A tryptophan on a helix is the most distinctive residue of this site, which otherwise consists of strands and loops. The target is an OmpA-like domain-containing protein from Chryseobacterium, possibly just one domain of it, and the binder is a nanobody. All structures and binding effects here were computed, not measured.

Target: MKVKDTFSLPDVNFIGGRHVWLPSGNSNLLRLLKILKENPSLEVELQGHICCDYDNFDGEDADLGTFNLSWTRANAIKEFLLKQGIESTRIKVSGLGHLNPVIYPEITESDRMKNRRVELVLLNK

Starting nanobody: QVQLVESGGGSAQPGGSLRLSCAVSGSISDVYVIGWFRQAPGKQRELVARIGVRDGRTNYADSVKGRFTISRDNGWNTVYLQSNSLKPEDSAVYYCNVALVSSEPGEIEQYWGQGTQVTVSS

The two are predicted to dock like this:
């Protein structure tokens, strides 16, 4: 098995149960956007995650009523990049549910907030 | 499709160690998470340890934290579980698992190995 070389930026964190990111993520997204515009061949993978609800693979998106919250978080960032002119073919979206937490088990609300995230991963191609 | 073969199980005394191996083969370009699970008789299958393929981040069940270590070779051909300070409650069939997330919303694909028995004497 071979893993592609990657470079990560700081994560974008989200409001619980929703695909609405916290304002602290705005600077991270602007940095990603600048990198993508300055390097037209680079691609990005947006990996969505949830906290909590370990009975199921993924959580409910409170706005949509669907059970793919990790995916809808990553997709919200994809839509932002599309509006800024980044080609769809350069943006991979995945929803990992609760399968790859940064903090486990979650004890505090700060722990849960860290897991409610999209990871921003640049693909070196 | 992905194939997983566990090995390294067996018997141990309390306080002993075993190193479990999971050989990973097949179409693995989309694997995101590899984990070890276990199932004791009469119990539900439970997570033991997992490792993220892209970031190397590890997570452990509370019951094994500090005693078990998940690791891998450079090529991700083999994933290991070093199981130290073994206890009778660690007795179970241990399974390797890989998760591939689909681009389709809310879908995952999982593959499981056949399992390897770990028995810690009481």
């Amino acid at each position: 098995m071979k893993v592609k070389d990657t470079f990560s930026l700081p994560d974008v964190n989200f409001i619980g149960g929703r695909h609405v990111w916290l304002p602290s993520g705005n600077s991270n997204l602007l940095r990603l956007l600048k990198i993508l515009k300055e390097n037209p061949s680079l691609e990005v993978e947006l990996q969505g995650h949830i906290c909590c609800d370990y009975d199921n693979f993924d959580g409910e998106d409170a706005d949509l009523g669907t059970f793919n919250l990790s995916w809808t978080r990553a997709n919200a960032i994809k839509e932002f990049l599309l509006k800024q002119g980044i080609e769809s073919t350069r943006i991979k979206v995945s929803g990992l549910g609760h399968l790859n937490p940064v903090i486990y088990p979650e004890i505090t609300e700060s722990d849960r907030m860290k897991n409610r995230r999209v990871e921003l991963v640049l693909l070196n191609k | 499709q992905v194939q997983l073969v566990e090995s390294g199980g067996g018997s141990a005394q309390p306080g002993g160690s075993l190193r479990l191996s999971c050989a990973v083969s097949g179409s693995i370009s989309d694997v995101y998470v590899i984990g070890w699970f276990r199932q004791a008789p009469g119990k539900q299958r439970e997570l033991v340890a997992r490792i993220g393929v892209r970031d190397g981040r590890t997570n452990y069940a509370d019951s094994v934290k500090g005693r078990f270590t998940i690791s891998r070779d450079n090529g991700w051909n083999t994933v290991y579980l070093q199981s130290n300070s073994l206890k009778p409650e660690d007795s179970a069939v241990y399974y390797c698992n890989v998760a591939l997330v689909s681009s389709e919303p809310g879908e995952i694909e999982q593959y499981w190995g056949q399992g390897t028995q770990v028995t810690v004497s009481s």

Numbering is sequential along each chain, not by an antibody scheme. Edited residues are always the nanobody's.

## Variant 1: positions 57 and 101

The edits were Arg57 to Asn in CDR2 and Val101 to Thr in CDR3. Arg57 formed a salt bridge with target Glu119 and lay against Val102, near Arg117, while Val101 grazed target Ser94 and Gly95. Predicted binding suffered badly, and no reliable pose emerged. Losing the salt bridge was a plausible cause, though neither edit was tested alone.

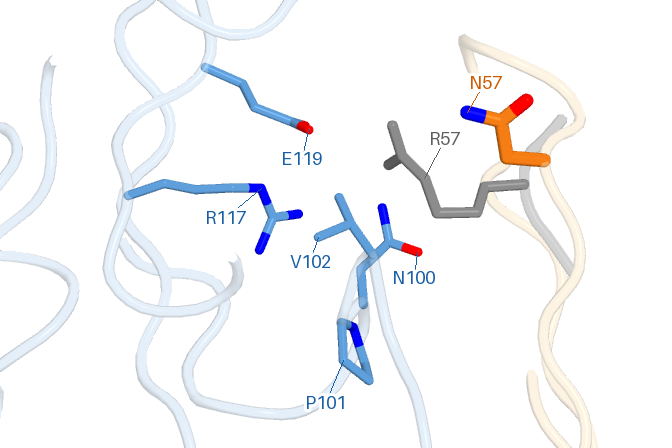
Arg57 to Asn near target Val102, Arg117 and Glu119, with the old side chain gray, the new one orange and target residues blue. Each close-up shows one of several predicted models, with close polar atoms joined by dashes; the text follows the consensus of the predictions, so the two can differ.

## Variant 2: positions 54 and 105

Arg54 to Lys in CDR2 came with Pro105 to Ile in CDR3. The arginine paired with target Glu45, close to the like-charged Lys92, and the proline rested on target Trp71. Together the edits greatly weakened the modelled interaction, leaving the placement uncertain. Lysine kept the charge, so its different geometry or the loss of proline's rigidity may have mattered.

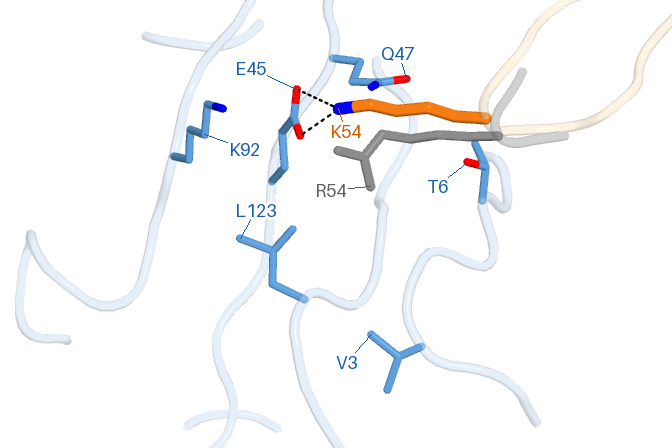
Arg54 to Lys near target Glu45 and Lys92.

## Variant 3: positions 34 and 54

This variant combined Ile34 to Val in CDR1 with Arg54 to Tyr. Ile34 only brushed target Met1, and Arg54 still paired with target Glu45. With these edits, binding was expected to be better, and this became the working design. Val34 made no lasting contact, while Tyr54 hydrogen-bonded to target Lys4 and Glu45 and lay against Lys4 and Val121. A neutral ring may have suited this mix of charged and nonpolar neighbors.

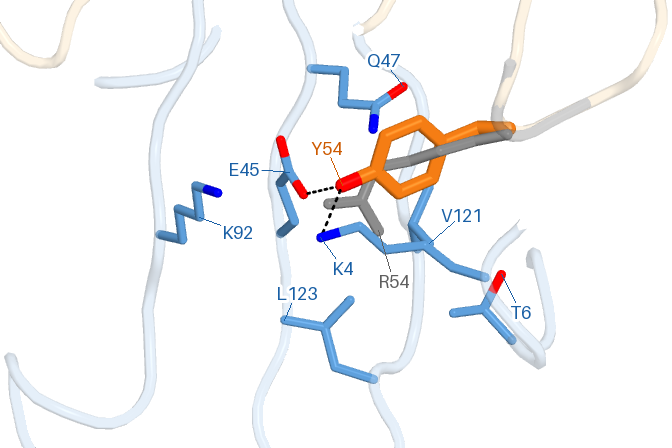
Arg54 to Tyr among target Lys4, Glu45 and Val121.

## Variant 4: positions 31 and 106

The edits were Val31 to Ile in CDR1 and Gly106 to Asp in CDR3. Val31 had no consistent partner, and Gly106 skimmed target Phe57, Asn68 and Trp71. Set against the working design, predicted binding was far inferior, with no dependable pose. A charged side chain may have fitted poorly beside those aromatic rings.

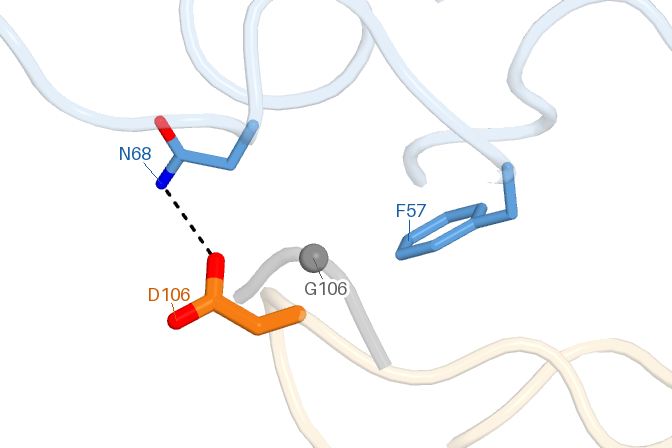
Gly106 to Asp near target Phe57 and Asn68.

## Variant 5: positions 54 and 55

Tyr54 to Thr was paired with Asp55 to Glu, both in CDR2. Tyr54 touched target Lys4, Glu45 and Val121, while Asp55 hydrogen-bonded to target Asn100 near the like-charged Glu119. Under these edits, computed affinity moved downward. Thr54 kept target Val121 but traded Lys4 and Glu45 for a hydrogen bond to Gln47. Glu55 retained both the bond and the unfavorable charge, so losing the ring seemed the likelier cost.

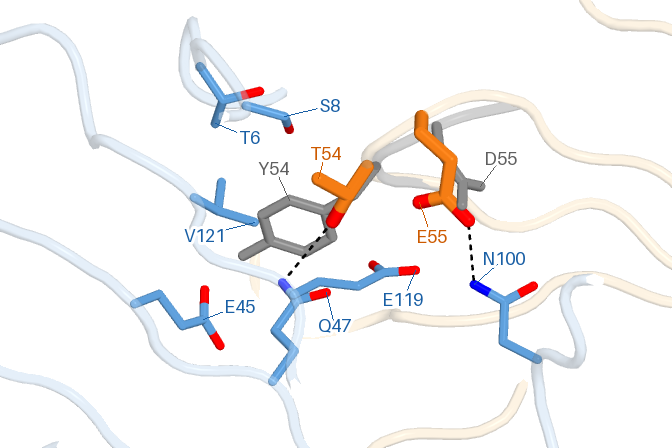
Tyr54 to Thr and Asp55 to Glu near target Gln47, Asn100, Glu119 and Val121.

## Variant 6: positions 33 and 59

Here the edits were Val33 to Ile in CDR1 and Asn59 to Leu in CDR2. Val33 sat against target Leu99 and Asn100. Asn59 touched target Pro101 and Tyr104 and hydrogen-bonded to the Pro101 backbone. Predicted binding suffered. Both new residues kept their packing partners, but leucine's side chain could not make the hydrogen bond, a plausible cost. Nanobody Leu47 also lost target Tyr104, and Tyr54 its bond to target Glu45.

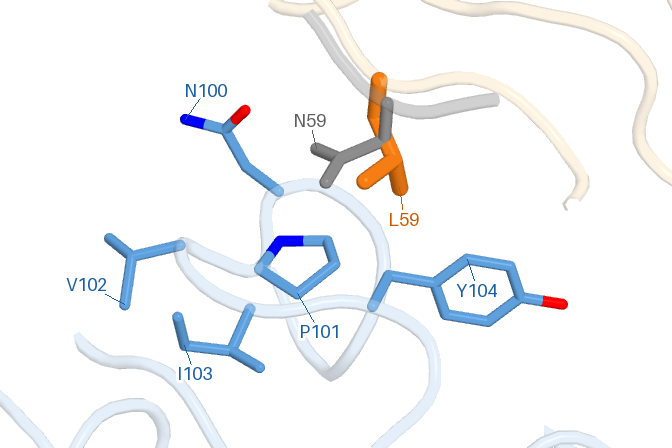
Asn59 to Leu beside target Pro101 and Tyr104.

## Variant 7: positions 33 and 55

Val33 to Leu came with Asp55 to Asn. Val33 touched target Leu99 and Asn100, and Asp55 bonded to Asn100 near Glu119. The pair strengthened the modelled interaction and was carried forward. Leu33 kept the same partners, while Asn55 hydrogen-bonded to both target Asn100 and Glu119, probably turning a repulsion into an attraction. Nanobody Asn59 gained a bond to target Asn100, and Val101 settled against target Ser94. Some contacts went, including Tyr54's bond to target Glu45.

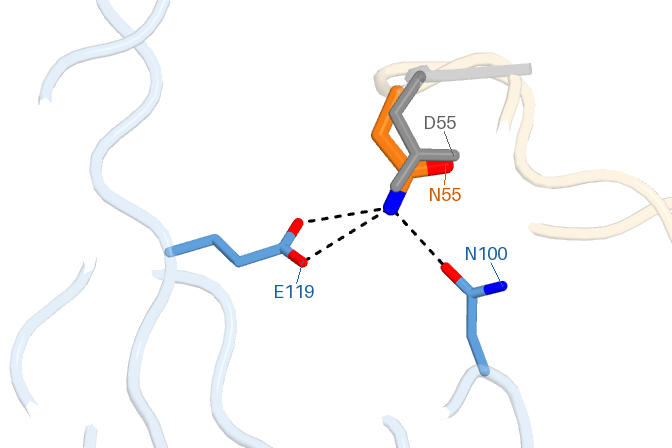
Asp55 to Asn beside target Asn100 and Glu119.

## Variant 8: positions 54 and 57

The edits were Tyr54 to Arg and Arg57 to Asp. Tyr54 now lay against target Thr6, Gln47 and Leu123, and Arg57 still bridged to target Glu119. With both made, binding was expected to be much poorer, and the pose was unresolved. Asp57 would have put a negative charge near that glutamate, a likely penalty.

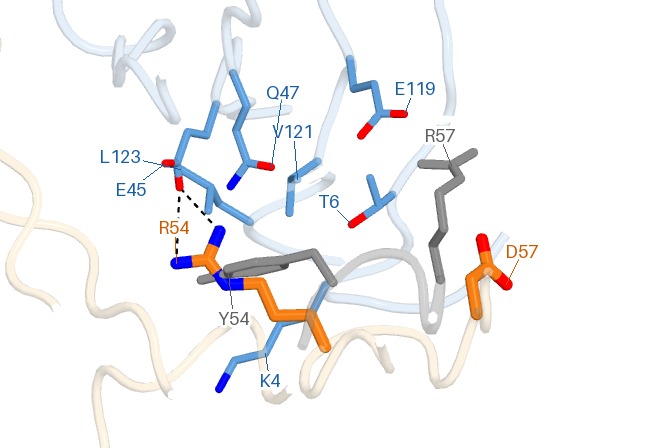
Tyr54 to Arg and Arg57 to Asp near target Thr6, Gln47, Glu119 and Leu123.

## Variant 9: positions 28 and 57

Ile28 to Leu in CDR1 accompanied Arg57 to Lys. Ile28 lightly touched target Met1 and Lys2, while Arg57 contacted target Val102 and Glu119. Compared with the working design, predicted binding was far inferior, without a trustworthy pose. If position 57 was responsible, positive charge alone was not enough, and arginine's reach and broad guanidinium group may have counted.

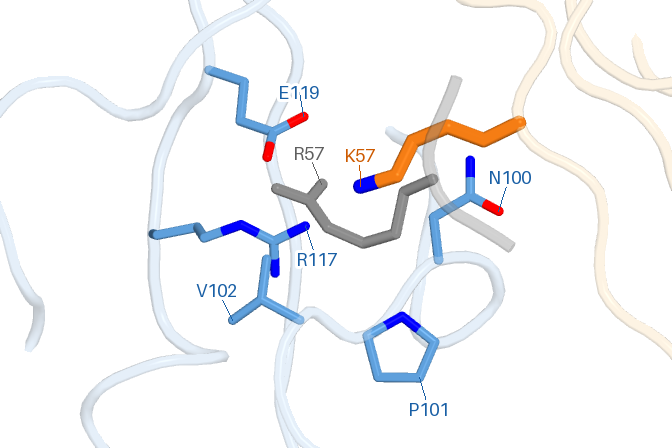
Arg57 to Lys near target Val102, Arg117 and Glu119.

## Variant 10: positions 105 and 108

Both edits fell in CDR3: Pro105 to Thr and Ile108 to Tyr. The proline rested on target Trp71 and the isoleucine on target Phe57. Computed affinity dropped sharply. Tyr108 kept target Phe57 and added Leu99, and Tyr54 gained a backbone bond to target Thr6, but Thr105 had no stable contact. Losing the proline ring against the tryptophan probably outweighed those gains.

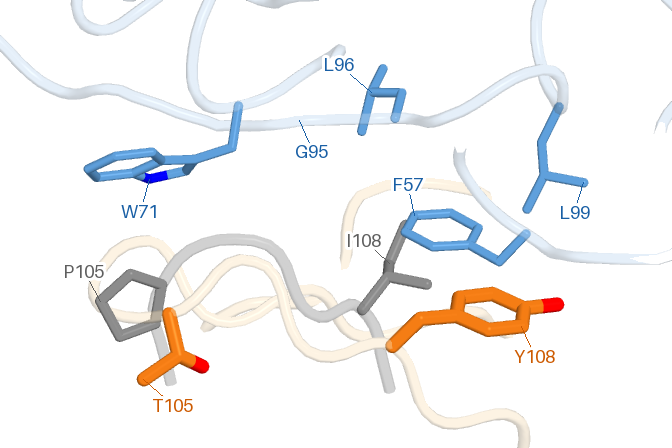
Pro105 to Thr and Ile108 to Tyr near target Phe57, Trp71 and Leu99.

## Variant 11: positions 57 and 108

Arg57 to Ser was combined with Ile108 to Val, changing the partners of target Glu119 and Val102 and of target Phe57, respectively. Predicted binding suffered heavily, and no convincing pose was found. Serine could not supply the salt bridge, which fitted the other Arg57 replacements, although each had a companion edit.

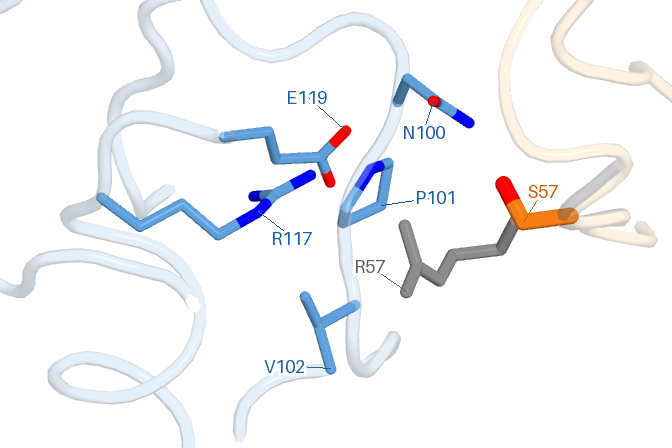
Arg57 to Ser, laid onto the working design's pose, near target Val102, Arg117 and Glu119.

## Variant 12: positions 33 and 108

The edits were Leu33 to Phe and Ile108 to Val. Leu33 touched target Leu99 and Asn100, and Ile108 touched target Phe57. The combination greatly weakened the modelled interaction. Yet both positions kept their partners, and Phe33 added target Leu96. Nanobody Val24 gained target Met1, while Tyr32 and Val101 lost target Gln47 and Ser94, respectively. The bulkier ring may have shifted the fit, but the contacts did not explain so large a drop.

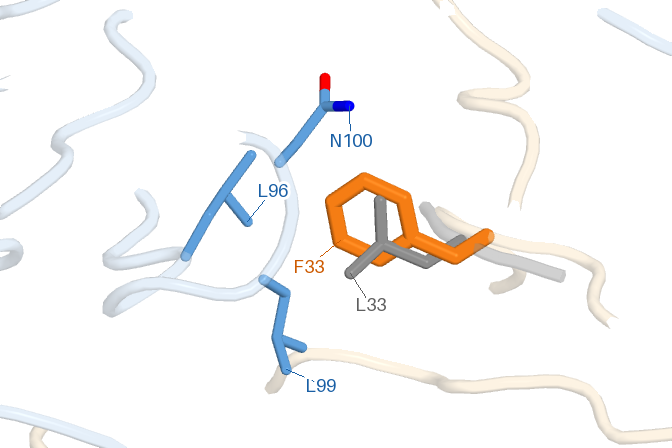
Leu33 to Phe beside target Leu96, Leu99 and Asn100.

## Variant 13: positions 54 and 103

Tyr54 to Arg came with Ser103 to Thr in CDR3. Tyr54 lay against target Thr6, Gln47 and Leu123, and Ser103 had no regular partner. Binding was expected to be comparable, so the working design stayed. Arg54 regained its salt bridge with target Glu45 and made a backbone bond to Thr6, while nanobody Tyr32 lost its bond to that glutamate, perhaps an even trade. Thr103 remained unengaged. Arginine's tolerance here pointed to Asp57 as the problem in variant 8.

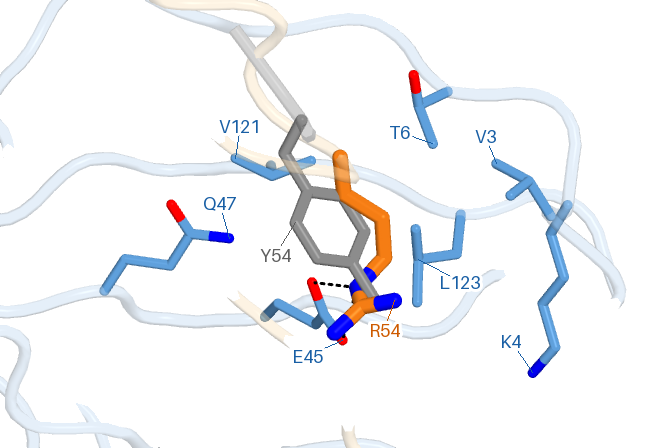
Tyr54 to Arg near target Thr6 and Glu45.

## Variant 14: positions 53 and 55

The edits were Val53 to Ile and Asn55 to Val, both in CDR2. Val53 grazed target Val3, and Asn55 hydrogen-bonded to target Asn100 and Glu119. Against the working design, predicted binding was far inferior, and the placement was unreliable. Valine's side chain cannot hydrogen-bond, so it probably left those polar partners unsatisfied.

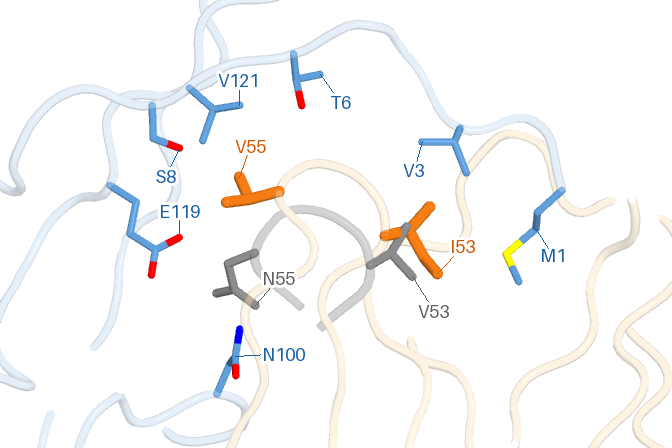
Val53 to Ile and Asn55 to Val near target Val3, Asn100 and Glu119.

## Variant 15: positions 32 and 108

Tyr32 to Lys in CDR1 was paired with Ile108 to Pro. Tyr32 hydrogen-bonded to target Glu45 and also touched Gln47, Ser94 and Leu96, while Ile108 rested on target Phe57. Under these edits, computed affinity moved upward, and both were kept. Lys32 touched only target Leu96, and Pro108 held on to Phe57. Nanobody Tyr54 shifted toward target Glu45, Asn55 settled against target Glu119, and Arg57 gained a backbone bond to target Asn100. Proline may have stiffened CDR3, or CDR2 may have seated better, but the edits could not be separated.

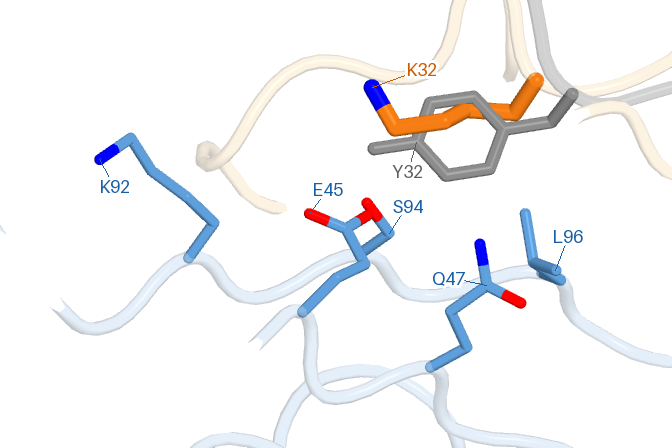
Tyr32 to Lys near target Glu45, Gln47, Ser94 and Leu96.

That variant was the best overall, with a confidently modelled interface and far better predicted binding than the start. It carried Tyr32 to Lys, Val33 to Leu, Ile34 to Val, Arg54 to Tyr, Asp55 to Asn and Ile108 to Pro.

Final nanobody: QVQLVESGGGSAQPGGSLRLSCAVSGSISDVKLVGWFRQAPGKQRELVARIGVYNGRTNYADSVKGRFTISRDNGWNTVYLQSNSLKPEDSAVYYCNVALVSSEPGEPEQYWGQGTQVTVSS

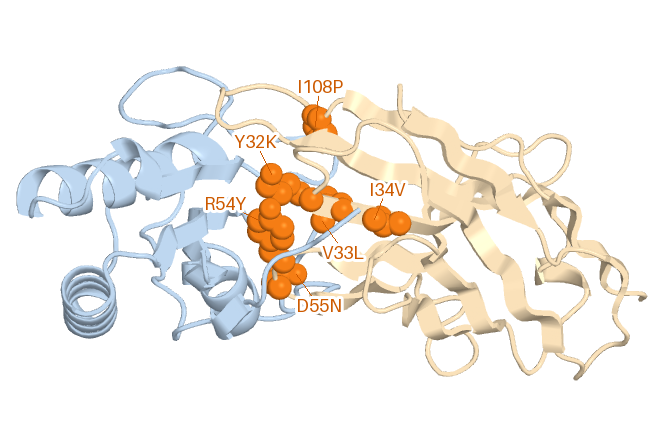
The final complex, with the target pale blue, the nanobody pale orange and side chains that differ from the start as orange spheres.

Edits always came in pairs, so single-position lessons remain inferences. The predictions favored a polar CDR2 around target Asn100 and Glu119, with a neutral amide at nanobody position 55, arginine at 57 and asparagine at 59. They favored a large side chain at 54, tyrosine or arginine, near target Glu45, and leucine at 33 against target Leu99. In CDR3, they favored prolines at 105 and 108 against target Trp71 and Phe57. Nanobody Arg50 on target Leu99 and Trp76 on target Met1 and Val3 also contributed contacts but went untested. The predictions argued against replacing nanobody Arg57 or Pro105, and against acids at 55 or 106, nonpolar side chains at 55 or 59, and possibly phenylalanine at 33 or valine at 108.